A lysine on a surface loop of the target, with several arginines nearby, was the landmark of this site. The target was dTDP-4-dehydrorhamnose 3,5-epimerase from Alphaproteobacteria, and the binder was a nanobody. All structures and binding effects described here came from computer models and were not measured in experiments.

Target sequence: MEKPNSLNALPRLGMTIERRTIKGLWRLIPEPAGDERGFFVETFRQSLIASEMGRPYVFAQSNHSRSVARTLRGFRTEPWDKAIYVTRGTALVVVVDPRPDSPTYREHETFLIGDAPGDRHRIVVSRGLANAFYCLTDVDYVNDVSEEYRPTGRRGFHWSAPGLGIDWPDTTPILSDADANLPSFDVFVEDRR

Starting nanobody: QVQLVESGGGLVQAGDSLRLACAASGITFPIDDMGWFRQAPGKEREYIARIYMLSGSTYYADSVKGRYTISRDNAKNTAYLQMNSLKPEDTANYYCAASVYVTDEGVYGDVFYWGQGTQVTVSS

In silico complex, binder last:
């Protein structure tokens, strides 16, 4: 018979929160608990996140997208924070620091996140950082954002971003027309509207 | 306006120690972290140490691990860099940086401030 769920022996499930080198970027690494029936995992806990960020993170809107393998979306900056989680499949998430005064300006970080063991992470991306994701499989992507959508303040640059050292696994990804026509990174930085 | 002032640089001999300080003034929002960079002639700047002011958590580049220690004094909004066992290759201009998360209406997010730098020269 199942052990009396070890979850009752712990007041809460563990979660490691990694502050990344790029300021405003965190990786949440939850610890699933489970047995032959499946797993239970906390993917977000307000008190832990607020303690790390020094402020609360409130989900004002939640977005779900489904993308076929080889789809790439981004790069985009928004005037709101994003908490990214992949419920099905595997995505390569890339975060670029486009803030000219940042100590990590032009640097990027890459994350493999998804539903495979060891990939079950959540990425928190502060406003002003740019992110994109590439679907290694079909992907269900959840983005819990800190403000309701507004049409203003959302900008982007072309996914290829030559000169930033991003190692994309696909040179001809499936793009929307909008993403395919985004400006270069250098134009994006110069045009700070 | 937030200003960062570095101090403690100078000329020393290989094997010596130095302690740098970076003091922040003009603060209207709490400082999230402070850190140190260095830039040697002809090289890209290098992020060498960071401290998160609330938690005290630290980061070190591999090039300085075990030799440099970053610390903070929250009451003075100051970060310190203790540099031990200095080598000629540690010669560089050392810059302090700080980040602040601003929540004013027109500016939401991370804002970064830089000091003007302090020169450290290690002679052999």
């Amino acid at each position: 018979m199942e052990k009396p769920n070890s979850l009752n022996a712990l007041p809460r499930l563990g979660m490691t929160i990694e502050r990344r080198t790029i300021k405003g970027l965190w990786r949440l690494i939850p610890e699933p608990a489970g047995d032959e029936r499946g797993f239970f995992v906390e993917t977000f806990r307000q008190s832990l996140i607020a303690s790390e960020m020094g402020r609360p993170y409130v989900f004002a809107q939640s977005n779900h997208s489904r993308s076929v393998a080889r789809t790439l979306r981004g790069f985009r900056t928004e005037p709101w924070d994003k908490a990214i989680y992949v419920t099905r499949g595997t995505a390569l998430v890339v975060v670029v620091d486009p803030r000219p005064d940042s100590p990590t300006y032009r640097e990027h970080e890459t994350f493999l996140i998804g539903d495979a063991p060891g990939d079950r992470h959540r990425i928190v991306v502060s406003r002003g950082l740019a992110n994109a994701f590439y679907c290694l499989t079909d992907v269900d992507y959840v983005n819990d954002v800190s403000e309701e959508y507004r049409p203003t303040g959302r900008r982007g640059f072309h996914w290829s971003a030559p000169g930033l050292g991003i190692d994309w696994p696909d040179t001809t990804p499936i793009l929307s027309d909008a993403d395919a026509n985004l400006p270069s990174f250098d134009v994006f930085v110069e045009d700070r509207r | 306006q937030v200003q960062l002032v570095e101090s403690g640089g100078g000329l020393v001999q290989a094997g010596d120690s130095l302690r740098l300080a970076c003091a922040a003034s003009g603060i209207t929002f709490p400082i999230d972290d402070m850190g140190w960079f260095r830039q040697a002639p002809g090289k890209e700047r290098e992020y060498i140490a960071r401290i998160y002011m609330l938690s005290g958590s630290t980061y070190y580049a591999d090039s300085v691990k075990g030799r440099y220690t970053i610390s903070r004094d929250n009451a003075k909004n100051t970060a310190y860099l203790q540099m031990n066992s200095l080598k000629p290759e540690d010669t560089a201009n050392y810059y302090c940086a700080a980040s602040v998360y601003v929540t004013d209406e027109g500016v939401y997010g991370d804002v970064f401030y830089w000091g003007q730098g302090t020169q450290v020269t290690v002679s052999s």

Residues are numbered sequentially along each chain, without an antibody numbering scheme. In the starting model, binder residues Asp32, Asp33, Ser99, Asp110 and Phe112 surrounded that lysine, target Lys23. The binder's CDR2 loop faced target Arg19 to Thr21, while framework residues Phe37 and Trp114 rested against target Pro103. Each round was compared with the working design, the best one up to that point.

## Round 1: position 50

Arg50Leu, in CDR2, was predicted to bind much more weakly. The binder's arginine had lain against target Thr21 and formed hydrogen bonds with the backbone of Arg20 and Thr21. A leucine side chain cannot donate such bonds, which may explain the loss, although the variant could not be placed reliably on the target.

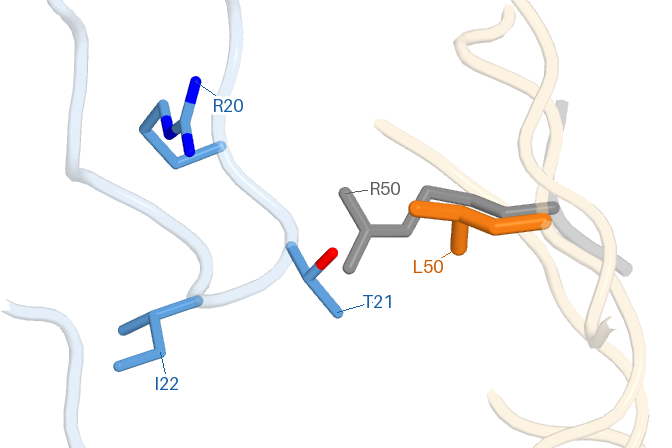
Arg50Leu near target Arg20 and Thr21, with the old side chain in gray, the new one in orange and target residues in blue. Only one of the repeated predictions is pictured each time, with dashes for its possible hydrogen bonds; a bond that most other predictions lack is treated as absent in the text.

## Round 2: position 109

Gly109Trp, in CDR3, scored far below the working design. The glycine had only grazed target Arg127, and the variant's binding mode was uncertain. Glycine takes little room and allows unusual backbone angles, so tryptophan may have crowded the interface or distorted the loop.

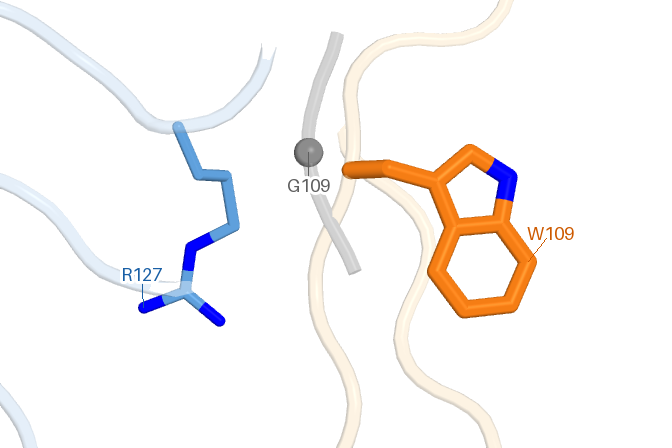
Gly109Trp beside target Arg127.

## Round 3: position 112

For Phe112Arg, also in CDR3, the predicted effect was strongly negative. The phenylalanine had nestled among target Lys23, Arg99, Asp101, Ser102 and Pro103. No dependable complex emerged with arginine, plausibly because it removed a well-seated ring and brought positive charge close to Lys23 and Arg99.

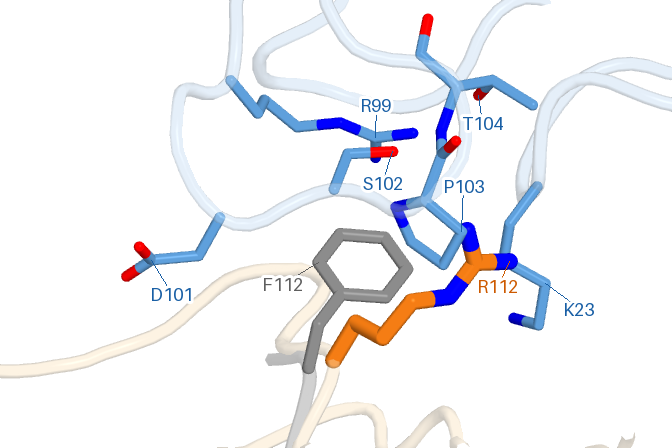
Phe112Arg, overlaid on the earlier design's pose, among target Lys23, Arg99 and Asp101 to Thr104.

## Round 4: positions 50 and 109

Arg50Ser/Gly109Leu came out far behind in the prediction, with no trustworthy placement on the target. Serine was probably too short to reach the target backbone at Arg20 and Thr21, while leucine added bulk where glycine had skimmed Arg127. Either could have been responsible, since both positions had already proved sensitive on their own.

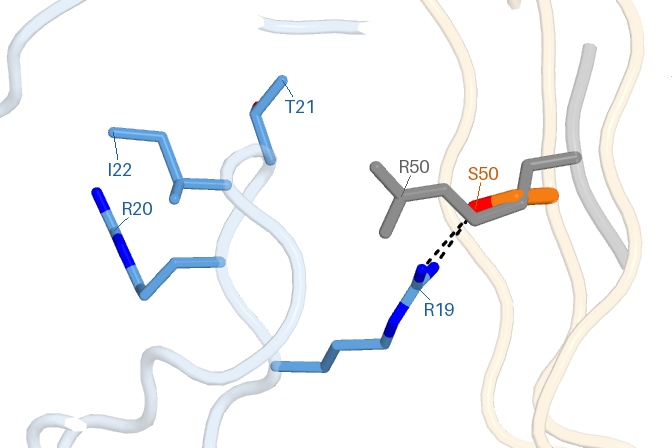
Arg50Ser near target Arg19, Arg20, Thr21 and Ile22.

## Round 5: position 32

Asp32Tyr, in CDR1, was predicted to bind far more weakly. The aspartate had sat against target Lys23 and formed a salt bridge with it. Tyrosine offered no negative charge and needed more space, both possible reasons for the drop, but its own position remained unresolved.

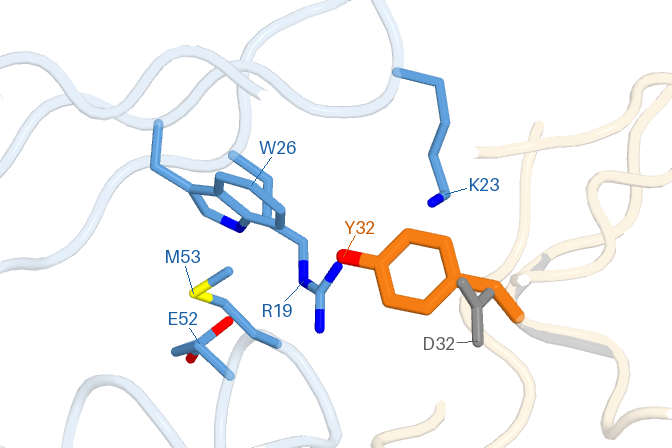
Asp32Tyr, overlaid on the earlier design's pose, near target Arg19, Lys23 and Trp26.

## Round 6: position 110

Asp110Tyr, in CDR3, scored above the starting nanobody and became the working design. The aspartate had formed salt bridges with target Lys23 and Arg99. Tyrosine gave these up, but spread against Lys23, Gly24, Trp26 and Ser126 and formed a hydrogen bond with target Arg55.

Elsewhere, binder Asp33 gained a salt bridge to Lys23, and binder Ser55 a hydrogen bond to target Arg19. The broader fit, with Asp33 helping to balance the lysine's charge, apparently outweighed the lost ion pairs. The same replacement thus had opposite effects at two positions beside the same lysine.

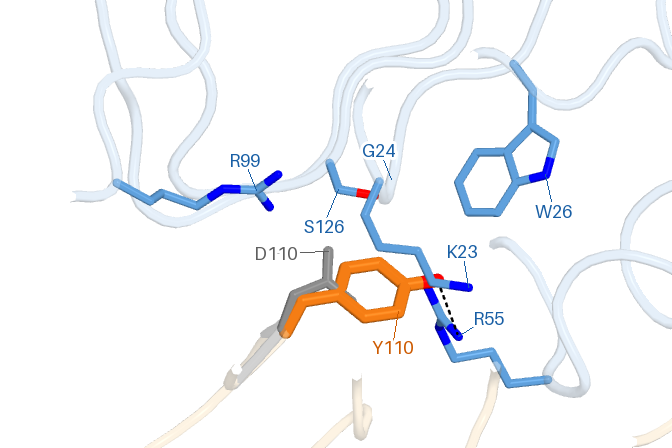
Asp110Tyr among target Lys23, Gly24, Trp26, Arg55, Arg99 and Ser126.

## Round 7: position 108

Tyr108Glu, in CDR3, was predicted to bind more tightly and was carried forward alongside Tyr110. The old tyrosine had simply leaned against target Arg127, whereas glutamate kept that contact and added a salt bridge. This pairing seemed to outweigh both the nearby negative charge of target Glu147 and the loss of the hydrogen bond from binder Ser55 to target Arg19.

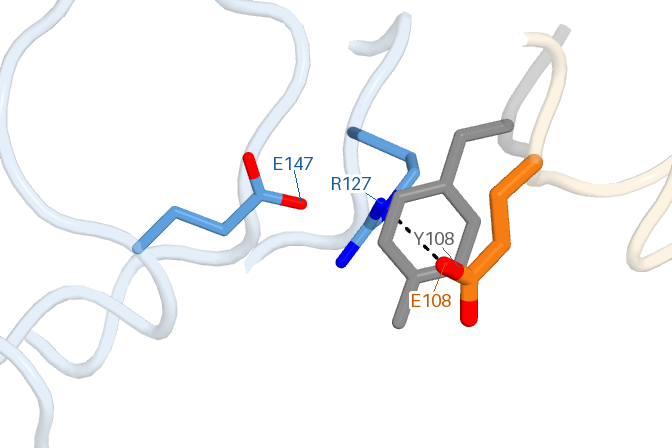
Tyr108Glu beside target Arg127 and Glu147.

## Round 8: positions 59 and 110

The predicted effect of Tyr59Ile/Tyr110Trp was negative. Binder position 59, in CDR2, made no lasting contact with the target in either form. Tryptophan at 110 still touched target Lys23 and Gly24, but lost Trp26, Ser126 and the hydrogen bond to Arg55. That poorer fit was the likelier cause, though an indirect effect of Ile59 could not be excluded.

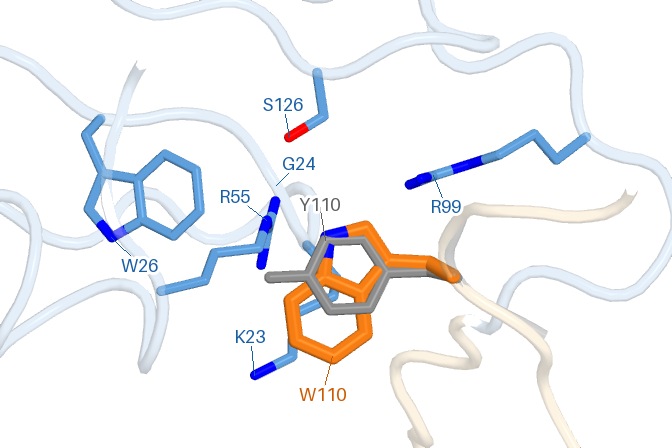
Tyr110Trp with target Lys23, Gly24, Trp26, Arg55 and Ser126.

## Round 9: position 108

Glu108Arg came out behind in the prediction. The salt bridge to target Arg127 disappeared, and the new arginine only brushed Arg127 and Gly128, consistent with repulsion between positive charges.

The whole binder also shifted. Its Tyr101 gained hydrogen bonds to target Asp81 and Arg127, but its Asp32 no longer nestled against target Lys23, and its Arg50 lost the bond to the backbone of target Thr21.

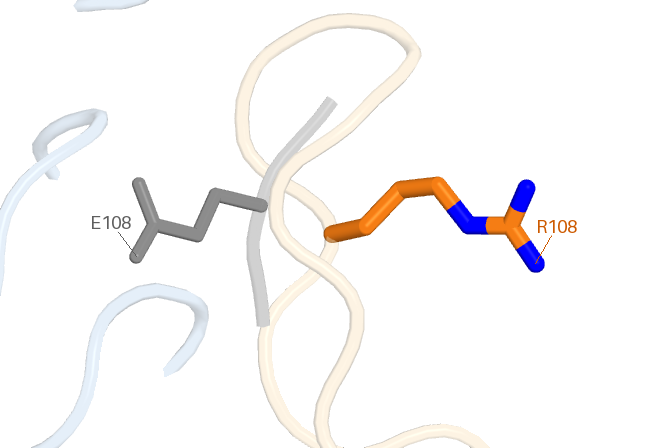
Glu108Arg, with the old binder overlaid on the new pose and no target residue near enough to be drawn.

## Round 10: position 110

Tyr110Ile scored far below the working design. Of the tyrosine's target partners, isoleucine retained only Lys23, and a new contact between binder Tyr47 and target Thr104 did not compensate. A short, branched side chain apparently could neither span this surface nor replace the hydrogen bond to target Arg55.

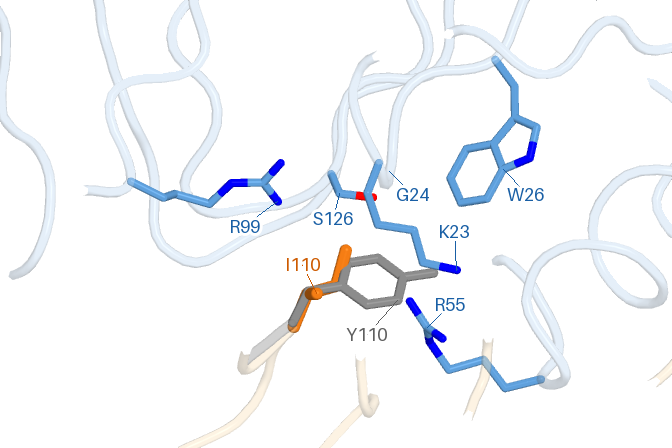
Tyr110Ile with target Lys23, Gly24, Trp26, Arg55 and Ser126.

## Round 11: position 108

Glu108Asp was predicted to bind more weakly. Like glutamate, aspartate touched target Arg127, formed a salt bridge with it and lay near Glu147, so the contacts did not explain the difference. Being shorter by a methylene group may have given it less favorable geometry.

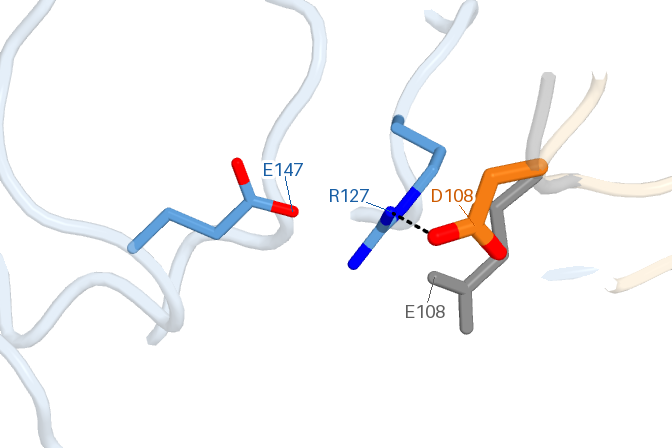
Glu108Asp beside target Arg127 and Glu147.

## Round 12: positions 55 and 57

Ser55Asp/Ser57Gln, in CDR2, came out ahead in the prediction, and both replacements joined the working design. Binder Ser55 had made only marginal contact with target Arg19, whereas aspartate formed a salt bridge with it. Glutamine at 57 preserved the hydrogen bond that serine had made to the same arginine. The new charge pair was a plausible source of the gain, but neither replacement was tested alone.

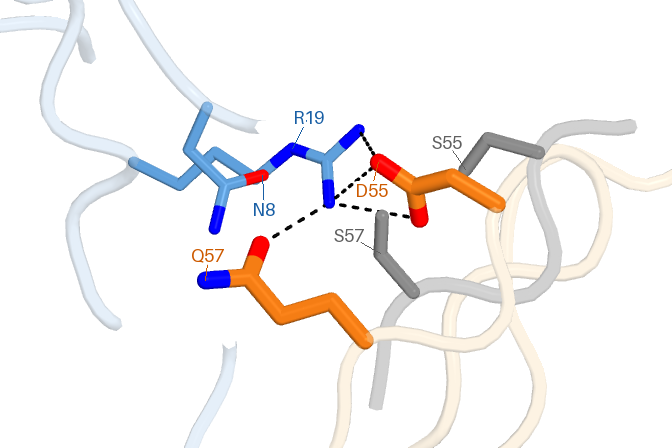
Ser55Asp/Ser57Gln near target Arg19 and Asn8.

## Round 13: positions 52 and 108

For Tyr52Lys/Glu108Gly the predicted effect was strongly negative, and the model gave no reliable arrangement of the complex. Binder Tyr52, in CDR2, had rested against target Arg19, where a lysine would face a like charge. Glycine at 108 could not keep the salt bridge to target Arg127. The shares of the two replacements could not be separated.

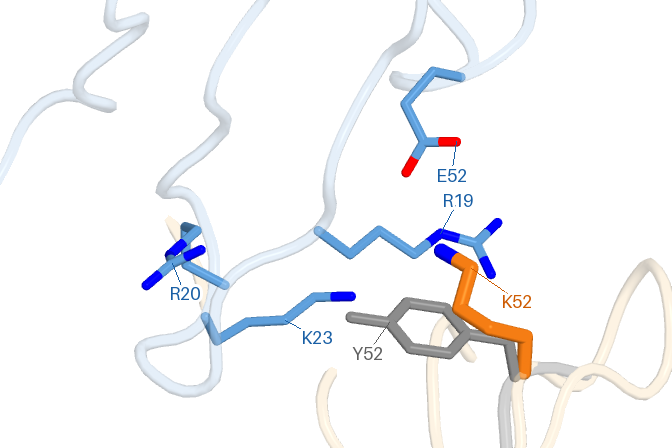
Tyr52Lys, overlaid on the earlier design's pose, near target Arg19, Arg20, Lys23 and Glu52.

## Round 14: position 54

Leu54Phe, in CDR2, scored about level with the working design and was not kept. Neither side chain engaged the target consistently, so the larger ring presumably had little to add or disturb.

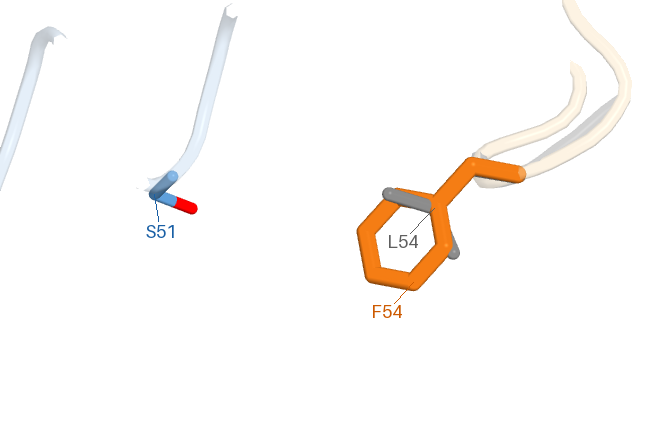
Leu54Phe near target Ser51.

## Round 15: positions 108 and 110

Glu108Phe/Tyr110Asp was predicted to bind much more weakly. Phenylalanine touched target Arg127 without a salt bridge. Aspartate at 110 recovered the original salt bridges to target Lys23 and Arg99, but surrendered the tyrosine's broad contact and its bond to Arg55.

Binder Asp33 also lost its salt bridge to Lys23. Hydrogen bonds regained from binder Arg50 to the target's Arg20 backbone, and from binder Tyr101 to target Arg127, did not make up the difference. In effect, the pair undid the chemistry of rounds 6 and 7 together.

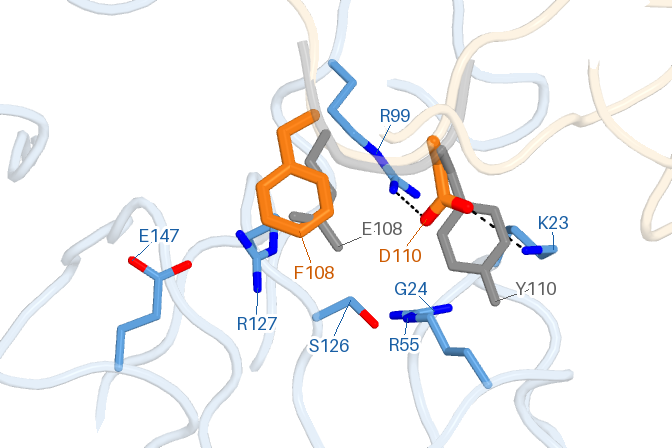
Glu108Phe/Tyr110Asp among target Lys23, Arg55, Arg99, Arg127 and Glu147.

## The final design

The best design overall was that of round 12, carrying Ser55Asp/Ser57Gln/Tyr108Glu/Asp110Tyr. It was predicted to bind far more tightly than the starting nanobody, and its interface was modelled with confidence.

Final nanobody: QVQLVESGGGLVQAGDSLRLACAASGITFPIDDMGWFRQAPGKEREYIARIYMLDGQTYYADSVKGRYTISRDNAKNTAYLQMNSLKPEDTANYYCAASVYVTDEGVEGYVFYWGQGTQVTVSS

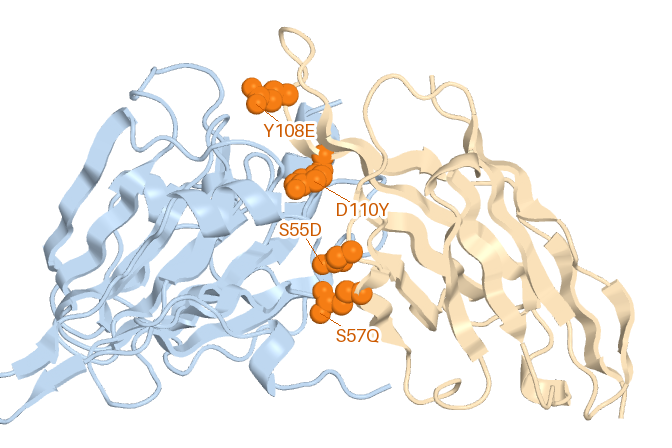
The final complex, with the target in pale blue, the binder in pale orange and the side chains that differ from the start as orange spheres.

## What the target wanted

The predictions favored acidic binder residues facing the target's positive charges: Asp32 and Asp33 at Lys23, Glu108 at Arg127, and probably Asp55 at Arg19, accompanied by Gln57 and Tyr52. Reach seemed to matter as well as charge, since glutamate outperformed aspartate at 108.

At binder position 110 they favored tyrosine, whose ring and hydroxyl offered both broad contact and a hydrogen bond to target Arg55. They also favored keeping Phe112 between target Lys23 and Pro103, Arg50 for its bond to the target backbone, and a small, flexible Gly109. Framework Phe37 and Trp114 stayed against target Pro103, but were never varied.

The predictions argued against new positive charges at binder positions 108 and 112, and possibly 52, against bulk at 109, and against trading Asp32 for a neutral ring. Enlarging position 54, which lacked a stable target partner, brought no predicted gain.